Protein Design Notes: A Minibinder for a Bacterial Sugar-Transport Protein

The target is the B component of the mannitol/fructose-specific enzyme II from the bacterial phosphotransferase system (PTS), possibly one domain of a longer protein. This system takes up sugars and phosphorylates them on the way in, and the B component relays the phosphoryl group. The binder is a minibinder, a small helical protein of 86 residues.

Target sequence: MDKKRIKILAVCGMGLGSSLVLKMTIEKALKELGLEGDVQTADIVTAKGAGLDVDVIITSKELAEQLGEVKVPIVTVKNYVNVKEFVEGLKRVLNL

Starting binder sequence: SNNVSIDDLIREANELAREVEELEREHPDSEHVRMLRLIVADAKEYIRKLKNADDEEELEITKRKLKSAVDLLKEVIAEARKELQN

The predicted pose of the binder on its target:
């Protein structure tokens, strides 16, 4: 329990089903990287709210542009089921 | 402009949902098919909302969500077909 869990905010512009797909793919990427993490989903309105207490945001390019300047690294993905995009992006922002 | 009509989006979503049904019959245990079912469920809910909505702002938001779901369905179907080919 002394290992830090990585807090990820998945920002999806679609419904609950699509948000779950995004979360599932992130969880697969964390497993592939040997990392433990907590993945929360949010829509863009909630994500723009104050107090982003997460380590990484994963979203689309379009939603990343809507978020604007944030102090948390953003990973953008095009294909919500392509685990390789998520692994590559997480490696980059986590310096792995 | 790339302003697709609501009727065209609904038609395209229904065509994609039918394609997902075919993939489901052929590969019922595929992880991609499980994900596709979730996205189709979102798309069907948006179609229902578009047919019953009377608020113009809600219509525009729901139209954008349906378009995003349609785009995601296309991407995931392409990935599924690539992986399920041999």
């Amino acid at each position: 329990m002394d290992k830090k869990r990585i807090k990820i905010l998945a920002v999806c512009g679609m419904g609950l089903g699509s948000s779950l797909v995004l979360k599932m793919t992130i969880e697969k990427a964390l497993k592939e990287l040997g990392l433990e993490g907590d993945v929360q989903t949010a829509d863009i309105v909630t994500a723009k709210g104050a107090g982003l207490d997460v380590d990484v945001i994963i979203t689309s390019k379009e939603l990343a542009e809507q978020l604007g300047e944030v102090k948390v690294p953003i990973v953008t993905v095009k294909n919500y089921v392509n685990v390789k995009e998520f692994v590559e992006g997480l490696k980059r922002v986590l310096n792995l | 402009s790339n302003n697709v009509s609501i009727d065209d989006l609904i038609r395209e979503a229904n065509e994609l949902a039918r394609e997902v049904e075919e993939l489901e019959r052929e590969h019922p245990d595929s992880e991609h098919v499980r994900m596709l079912r979730l996205i189709v469920a979102d798309a069907k809910e948006y179609i229902r909302k578009l047919k019953n909505a009377d608020d113009e702002e809600e219509l525009e938001i729901t139209k954008r969500k349906l378009k995003s779901a349609v785009d995601l369905l296309k991407e995931v179907i392409a990935e599924a077909r690539k992986e399920l080919q041999n």

The structures here were computed, not measured, and so was every judgement of whether an edit raised, lowered or preserved binding. Whether any of these designs binds in reality is unknown.

The site on the target combined a helix with nearby loops. In the starting model, the helix offered Gly17, Ser18, Val21, Met24 and Lys28, and the loops offered Met14, Gly15, Tyr80 and Val81. Most of this surface is nonpolar or backbone, with a positive charge at Lys28.

The binder met it with helices 2 and 3. On helix 2, Glu31 formed a salt bridge with the target's Lys28, Met35 lay against Val21, Met24 and Val81, and Leu38 covered Gly17 and Val21. Further along, the Asp42 side chain hydrogen-bonded to the backbone of Gly17 and Ser18 and to the Ser18 side chain, while Tyr46 touched Met14 and hydrogen-bonded to the backbone of Gly15. On helix 3, Ser68 and Leu72 met Met14, Leu72 also reached Tyr80, and Val76 rested on Val81.

Each variant below was built on the best design so far, called the reference. The first reference was the starting binder.

1. The first variant carried p.Arg64Lys, on binder helix 3. Effect on affinity, p.Arg64Lys: none expected, and the reference stayed as it was. The arginine had no lasting contact with the target, and neither did the lysine that replaced it. Both side chains are positively charged, so the edit kept the charge at a position that seemed to contribute little to the interface.

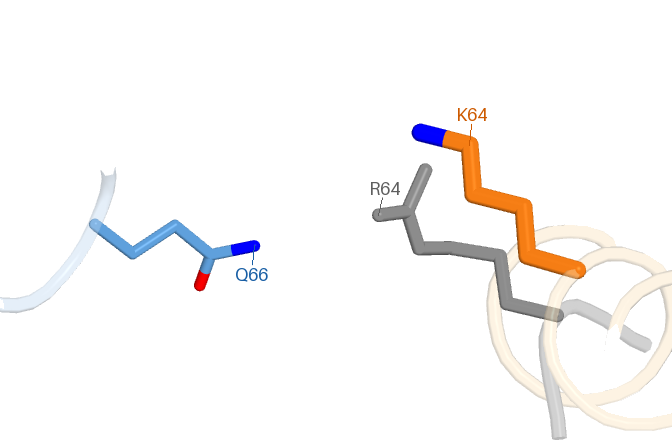
Close-up of p.Arg64Lys near the target's Gln66, with the old side chain in gray, the new one in orange and the target residue in blue. Throughout, dashed lines are the polar contacts of just the one model drawn; the description keeps to bonds found in a majority of the models.

2. The next variant combined p.Glu31Arg + p.Met35Ala, both on helix 2. For binding to the target, the pair was predicted to be strongly beneficial, and it became the new reference. Glu31 had paired with the target's Lys28; Arg31 instead formed a salt bridge with Glu27 and lay against Met24. Met35 had covered Val21, Met24 and Val81, whereas the small Ala35 touched Leu20. The whole binder also shifted. His32 now met Met24, Leu38 exchanged Val21 for Leu16, and Ile39 reached Gly17, while Asp42 lost its hydrogen bonds to Ser18. A likely reading is that the smaller residue at 35 allowed a closer fit while Arg31 found an opposite charge, but the edits came together and their shares cannot be separated.

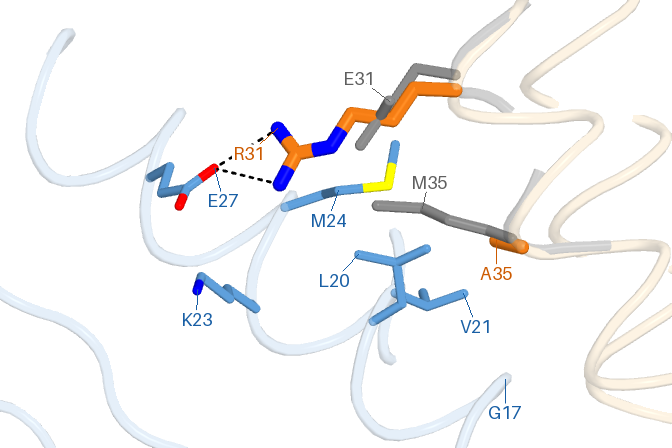
Close-up of p.Glu31Arg + p.Met35Ala, with the old binder laid onto the new pose and the target's Gly17, Leu20, Val21, Lys23, Met24 and Glu27 drawn.

3. This variant paired p.Ile39Tyr on helix 2 with p.Leu72Gly on helix 3. Binding verdict, p.Ile39Tyr + p.Leu72Gly in the binder: much worsened, by prediction, so the reference was kept. In the reference, Ile39 sat against the target's Gly17, and Leu72 covered Ser18 and Tyr80. With both edits in place the model no longer settled on a reliable complex, so no new contacts can be read. One edit added a bulky aromatic ring and the other removed a side chain altogether. Either might have done the damage, and this variant alone cannot say which.

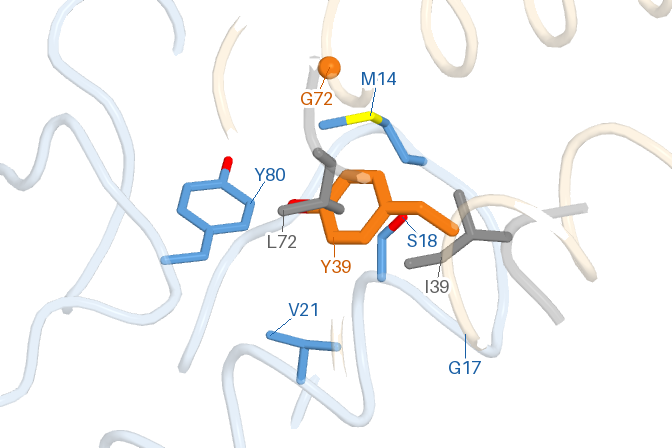
Close-up of p.Ile39Tyr + p.Leu72Gly with the target's Met14, Gly17, Ser18, Val21 and Tyr80.

4. Here the edit was p.Glu83Lys, near the end of helix 3. Once p.Glu83Lys was introduced, the interaction between this binder and the target was predicted to persist essentially unaltered, and the reference did not change. Glu83 had formed a salt bridge with the target's Lys28. Lys83 placed a second positive charge near that lysine, which would normally be unfavorable. The contacts do not explain why the predicted cost was so small.

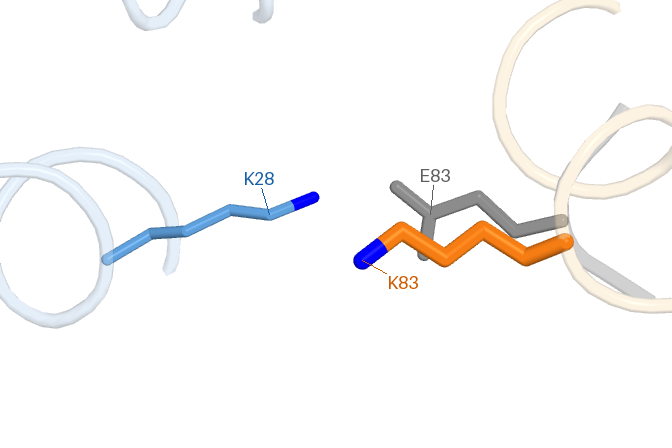
Close-up of p.Glu83Lys beside the target's Lys28.

5. The variant p.Ile39Tyr tested the helix 2 edit without any change at Leu72. The edit seemed to diminish affinity severely, according to the prediction, and was not carried forward. Ile39 had rested on the target's Gly17; with tyrosine, the computed complex again lost a dependable arrangement. The inference is that this spot had little room for a large aromatic side chain. The edit was therefore damaging enough by itself to account for a large loss in the earlier pair.

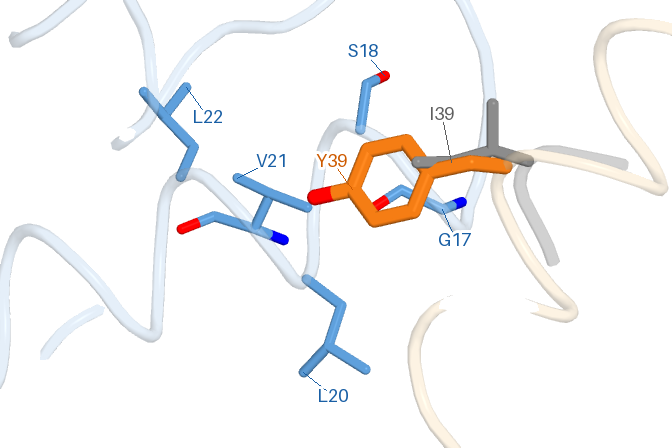
Close-up of p.Ile39Tyr, laid onto the earlier design's pose, with the target's Gly17, Ser18, Leu20, Val21 and Leu22.

6. On helix 3, the variant p.Leu72Ala shortened a nonpolar side chain. Against the running best, p.Leu72Ala was predicted to lose on binding by a wide margin, and the reference remained in place. Leu72 had covered the target's Ser18 and Tyr80. With alanine, the model gave no trustworthy placement from which to read contacts. Alanine is nonpolar too, so the likely problem was lost size rather than polarity.

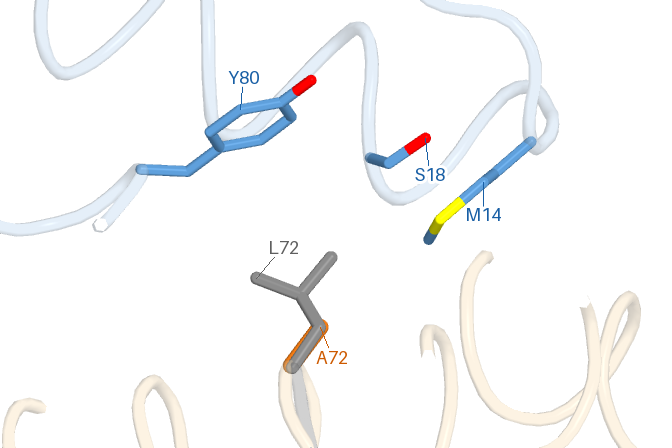
Close-up of p.Leu72Ala, laid onto the earlier design's pose, with the target's Met14, Ser18 and Tyr80.

7. The variant p.Ile39Lys returned to helix 2. Effect on affinity, p.Ile39Lys: strongly detrimental, as predicted, and the reference held. The isoleucine had met the target's Gly17, and its replacement by lysine left the modelled complex without a settled pose. Lysine brings a positive charge where a nonpolar side chain had been, which probably suited this contact poorly. Together with the tyrosine result, this suggested that position 39 was sensitive to both bulk and charge.

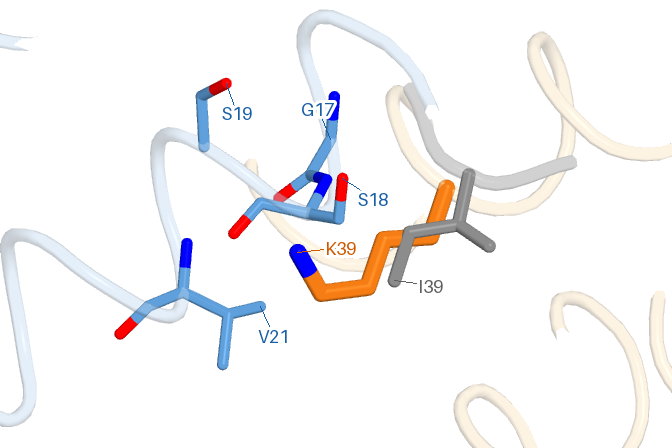
Close-up of p.Ile39Lys, laid onto the earlier design's pose, with the target's Gly17, Ser18, Ser19 and Val21.

8. The variant p.Leu72Ile exchanged one nonpolar side chain for another of equal size on helix 3. For binding to the target, p.Leu72Ile was predicted to be detrimental, though less severely than alanine at the same position, and the reference was retained. Leucine had touched both Ser18 and Tyr80 of the target; isoleucine kept Tyr80 but lost Ser18. Since size and polarity barely changed, the different branching of the side chain was the likely cause.

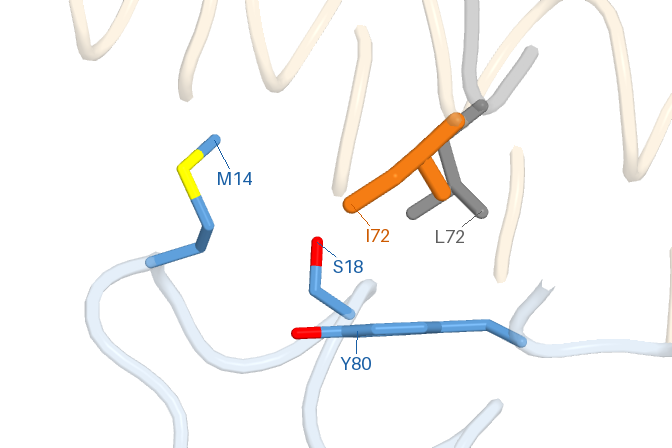
Close-up of p.Leu72Ile with the target's Met14, Ser18 and Tyr80.

9. The edit p.Glu79Leu replaced a charged residue on helix 3. Binding verdict, p.Glu79Leu in the binder: improved, by prediction, and this variant became the new reference. Glu79 had formed a salt bridge with the target's Lys28, while Leu79 only grazed that lysine. On contacts alone this looked like a loss, so they do not fully explain the gain. A cautious inference is that a nonpolar side chain suited this edge of the interface better than a charged one. Glu83, still present, could continue to pair with Lys28.

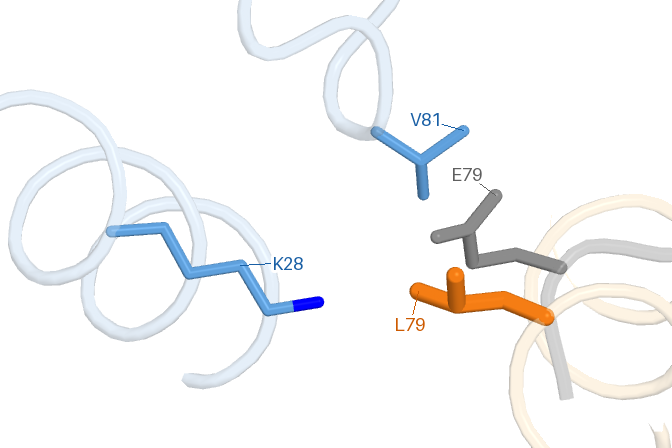
Close-up of p.Glu79Leu with the target's Lys28 and Val81.

10. This variant changed helix 2 in several places: p.Arg31Leu + p.Leu38Asn + p.Asp42Asn. Once these edits were introduced, the interaction between this binder and the target was predicted to weaken greatly, so none was carried forward. Arg31 had paired with Glu27 and covered Met24, Leu38 had rested on Leu16 and Gly17, and Asp42 had lightly touched Gly15, Leu16 and Gly17. Afterwards the model offered no reliable interface. The edits removed two charges and put a polar residue in place of a nonpolar one, but the loss cannot be assigned to any one of them.

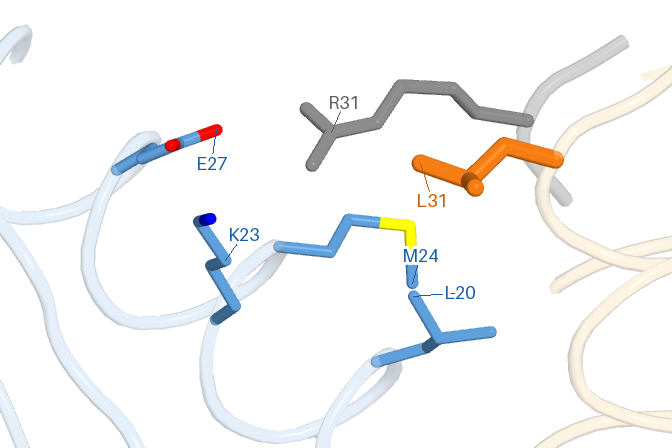
Close-up of p.Arg31Leu with the target's Leu20, Lys23, Met24 and Glu27.

11. The variant p.Tyr46Phe removed a single hydroxyl group from helix 2. The edit seemed to enhance affinity, in the model's estimate, and the variant became the new reference. Tyr46 had made only slight contact with the target's Met14 and Gly15, whereas Phe46 settled firmly against Met14. Leu38 also gained contact with Leu20. The likely reason is that a fully nonpolar ring was a better partner for the nonpolar methionine.

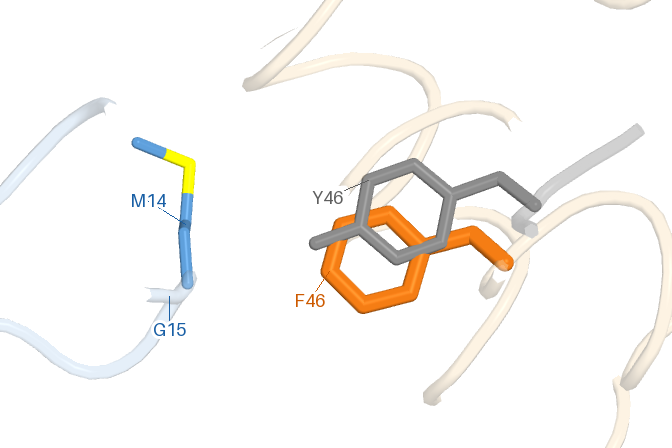
Close-up of p.Tyr46Phe with the target's Met14 and Gly15.

12. Next came p.Arg34Lys, also on helix 2. Against the running best, p.Arg34Lys was predicted to tie on binding, and the reference stayed. Arginine and lysine both rested on the target's Leu20, although Leu38 lost its own contact with that residue. The retained positive charge and the retained contact fit a neutral result.

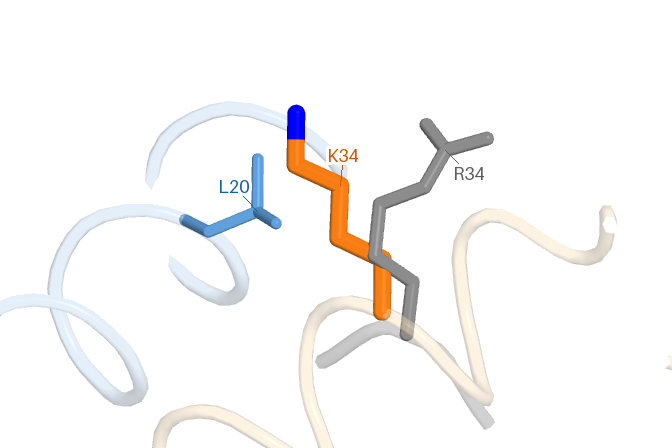
Close-up of p.Arg34Lys with the target's Leu20.

13. The variant p.Arg34Lys + p.Arg64Lys joined two edits already seen separately. Effect on affinity, p.Arg34Lys + p.Arg64Lys: none expected, with no change of reference. Lys34 still lay on the target's Leu20, position 64 still had no stable partner, and Leu38 again lost Leu20. Both edits preserved charge, and the pair gave no sign of a combined effect.

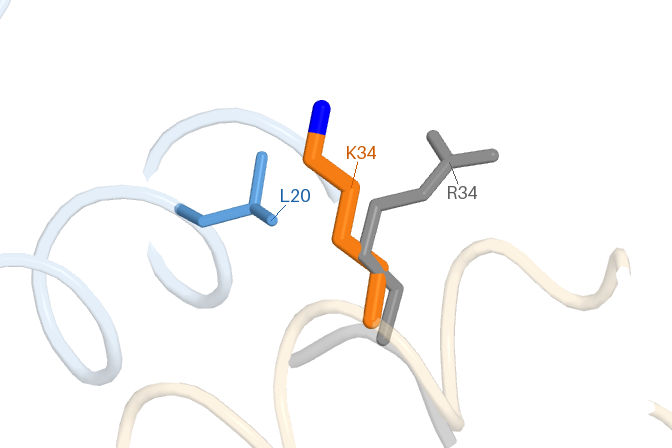
Close-up of p.Arg34Lys, from the variant that also carried p.Arg64Lys, with the target's Leu20.

14. The edit p.Glu21Lys reversed a charge on helix 1. For binding to the target, p.Glu21Lys was predicted to be neutral, and the reference was unchanged. Neither the glutamate nor the lysine made a lasting contact with the target, which probably explains the tolerance. Leu38 lost its contact with Leu20 here as well, again without a clear predicted cost.

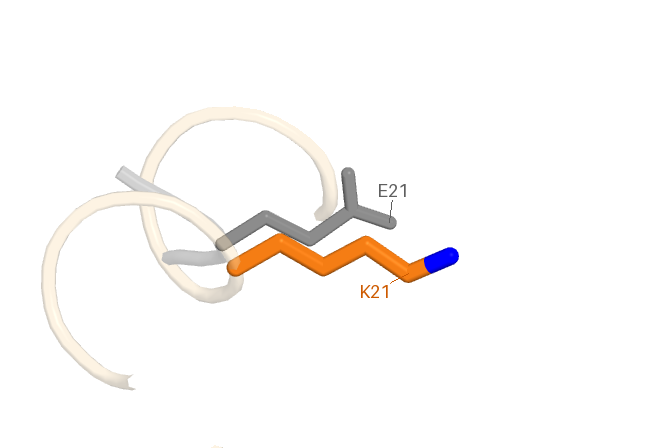
Close-up of p.Glu21Lys, where no target residue is close enough to be drawn.

15. This variant combined p.Ile39Met + p.Phe46Leu on helix 2 with p.Glu83Met on helix 3. Binding verdict, p.Ile39Met + p.Phe46Leu + p.Glu83Met in the binder: worsened, by prediction, so the reference survived. Met39 kept the contact with the target's Gly17. Leu46, however, lost the hold on Met14 that Phe46 had provided, and Met83 could not replace the salt bridge to Lys28. Leu38 also lost Leu20, and Leu72 lost Val21. Losing the aromatic ring at 46 may have contributed, but the edits were not separated.

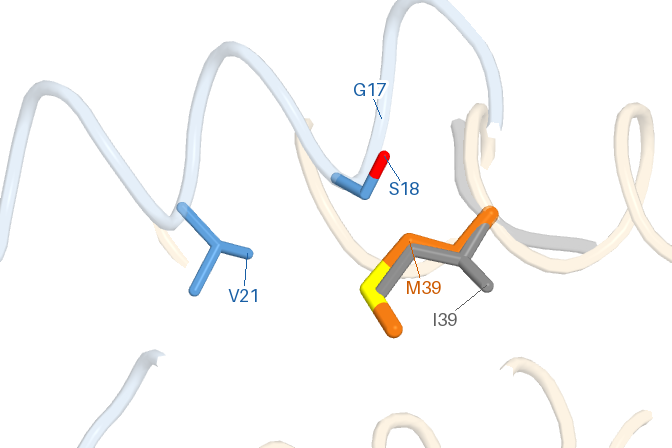
Close-up of p.Ile39Met with the target's Gly17, Ser18 and Val21.

16. The variant p.Arg34Leu removed the positive charge at position 34. Once p.Arg34Leu was introduced, the interaction between this binder and the target was predicted to persist at about the same strength, and the reference was kept. Leucine lay against the target's Leu20, as arginine had. With lysine also tolerated there, the charge at this position seemed to matter little.

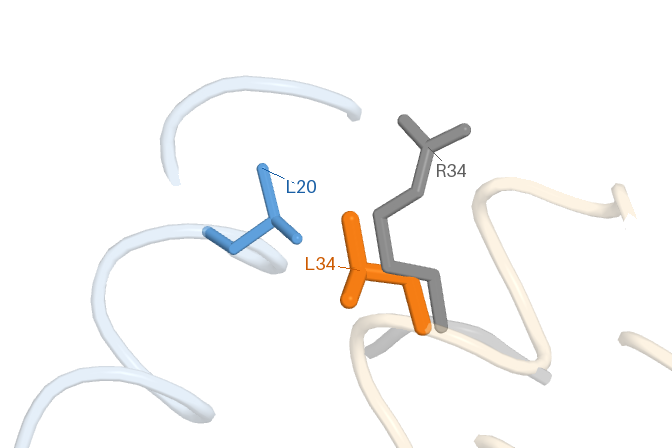
Close-up of p.Arg34Leu with the target's Leu20.

17. The variant p.Ala35Leu enlarged a small side chain on helix 2. The edit seemed to diminish affinity sharply, by prediction, and was dropped. Ala35 had touched only Leu20 on the target, while Leu35 reached Leu20, Val21 and Met24. Yet Arg34 and Leu38 both lost their contacts with Leu20. The added bulk probably disturbed the surrounding fit, a reminder that more contact from one residue need not mean a better predicted interface.

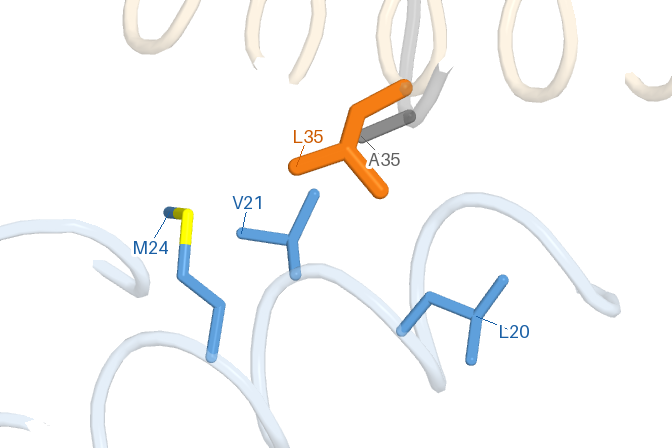
Close-up of p.Ala35Leu with the target's Leu20, Val21 and Met24.

18. This variant brought together p.His32Ile + p.Ile39Leu + p.Glu45Gly, all on helix 2. Against the running best, the combination was predicted to win on binding, and it became the new reference. Leu39 kept the target's Gly17 and added Ser18 and Val21, although Leu72 gave up Val21. His32 had brushed Met24 and Lys28, and Ile32 only brushed Met24. Position 45 had no stable target contact before or after. The broader nonpolar contact from Leu39 is a plausible source of the gain, but the other edits cannot be ruled out.

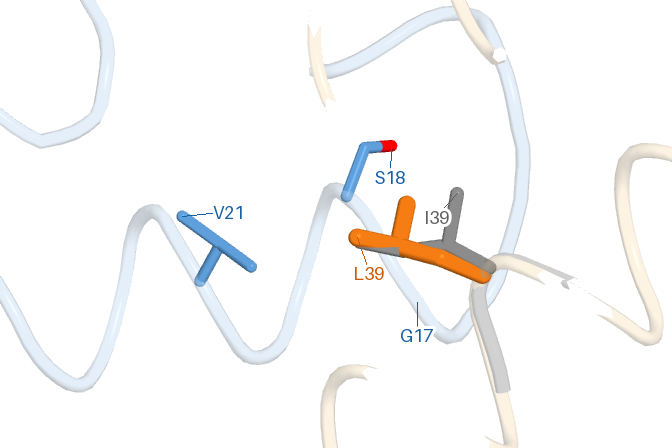
Close-up of p.Ile39Leu with the target's Gly17, Ser18 and Val21.

That last variant was the best design overall, predicted to bind far better than the starting binder. It carried p.Glu31Arg, p.His32Ile, p.Met35Ala, p.Ile39Leu, p.Glu45Gly, p.Tyr46Phe and p.Glu79Leu.

Final binder sequence: SNNVSIDDLIREANELAREVEELEREHPDSRIVRALRLLVADAKGFIRKLKNADDEEELEITKRKLKSAVDLLKEVIALARKELQN

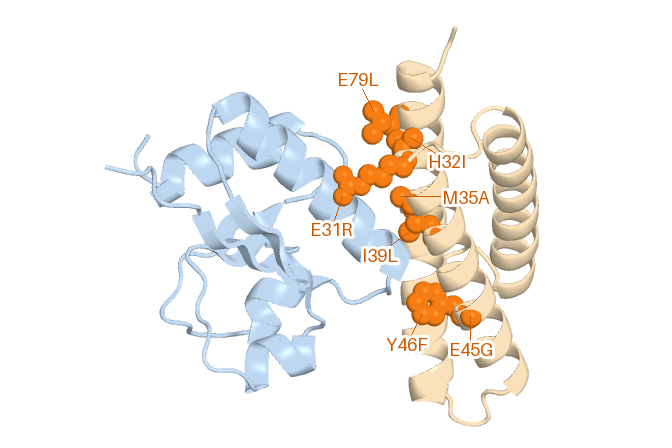
The whole final complex, with the target in pale blue, the binder in pale orange and the side chains that differ from the start shown as orange spheres.

What this target wants from a binder

The predictions favored a largely nonpolar interface on helices 2 and 3, with charges placed where the target could answer them. At the center, position 39 favored a medium-sized nonpolar side chain. Tyrosine and lysine were each strongly unfavorable there, while leucine appeared in a successful combination and made broad contact with Gly17, Ser18 and Val21. Position 72 favored leucine specifically: alanine was far worse and isoleucine was worse, so both size and shape seemed to count against Ser18 and Tyr80.

Position 35 favored a small residue. Alanine arrived in a strongly improved pair, and enlarging it to leucine alone was very costly. At position 46, phenylalanine was preferred to tyrosine beside Met14. Leucine lost that contact, though it was tested only alongside other edits. Leucine was also preferred to glutamate at position 79, where it lay against Val81 in the final model.

Among the charged residues, Arg31 paired with the target's Glu27, and the Asp42 side chain hydrogen-bonded to the backbone of Leu16 and Gly17. Keeping both is sensible, as is keeping Leu38 against Leu16, but the evidence comes from combined edits. Glu83 paired with Lys28, yet reversing its charge alone made little predicted difference, so that bridge looked helpful at most. Ser68 beside Met14 and Val76 beside Val21 completed the final interface, but neither was tested.

Positions 21, 34 and 64 tolerated the changes tried, which makes them reasonable places to adjust other properties. The main things to avoid were bulk at 35, a large aromatic or a charge at 39, and any trimming of Leu72. These remain predictions, and only experiment can show whether they hold.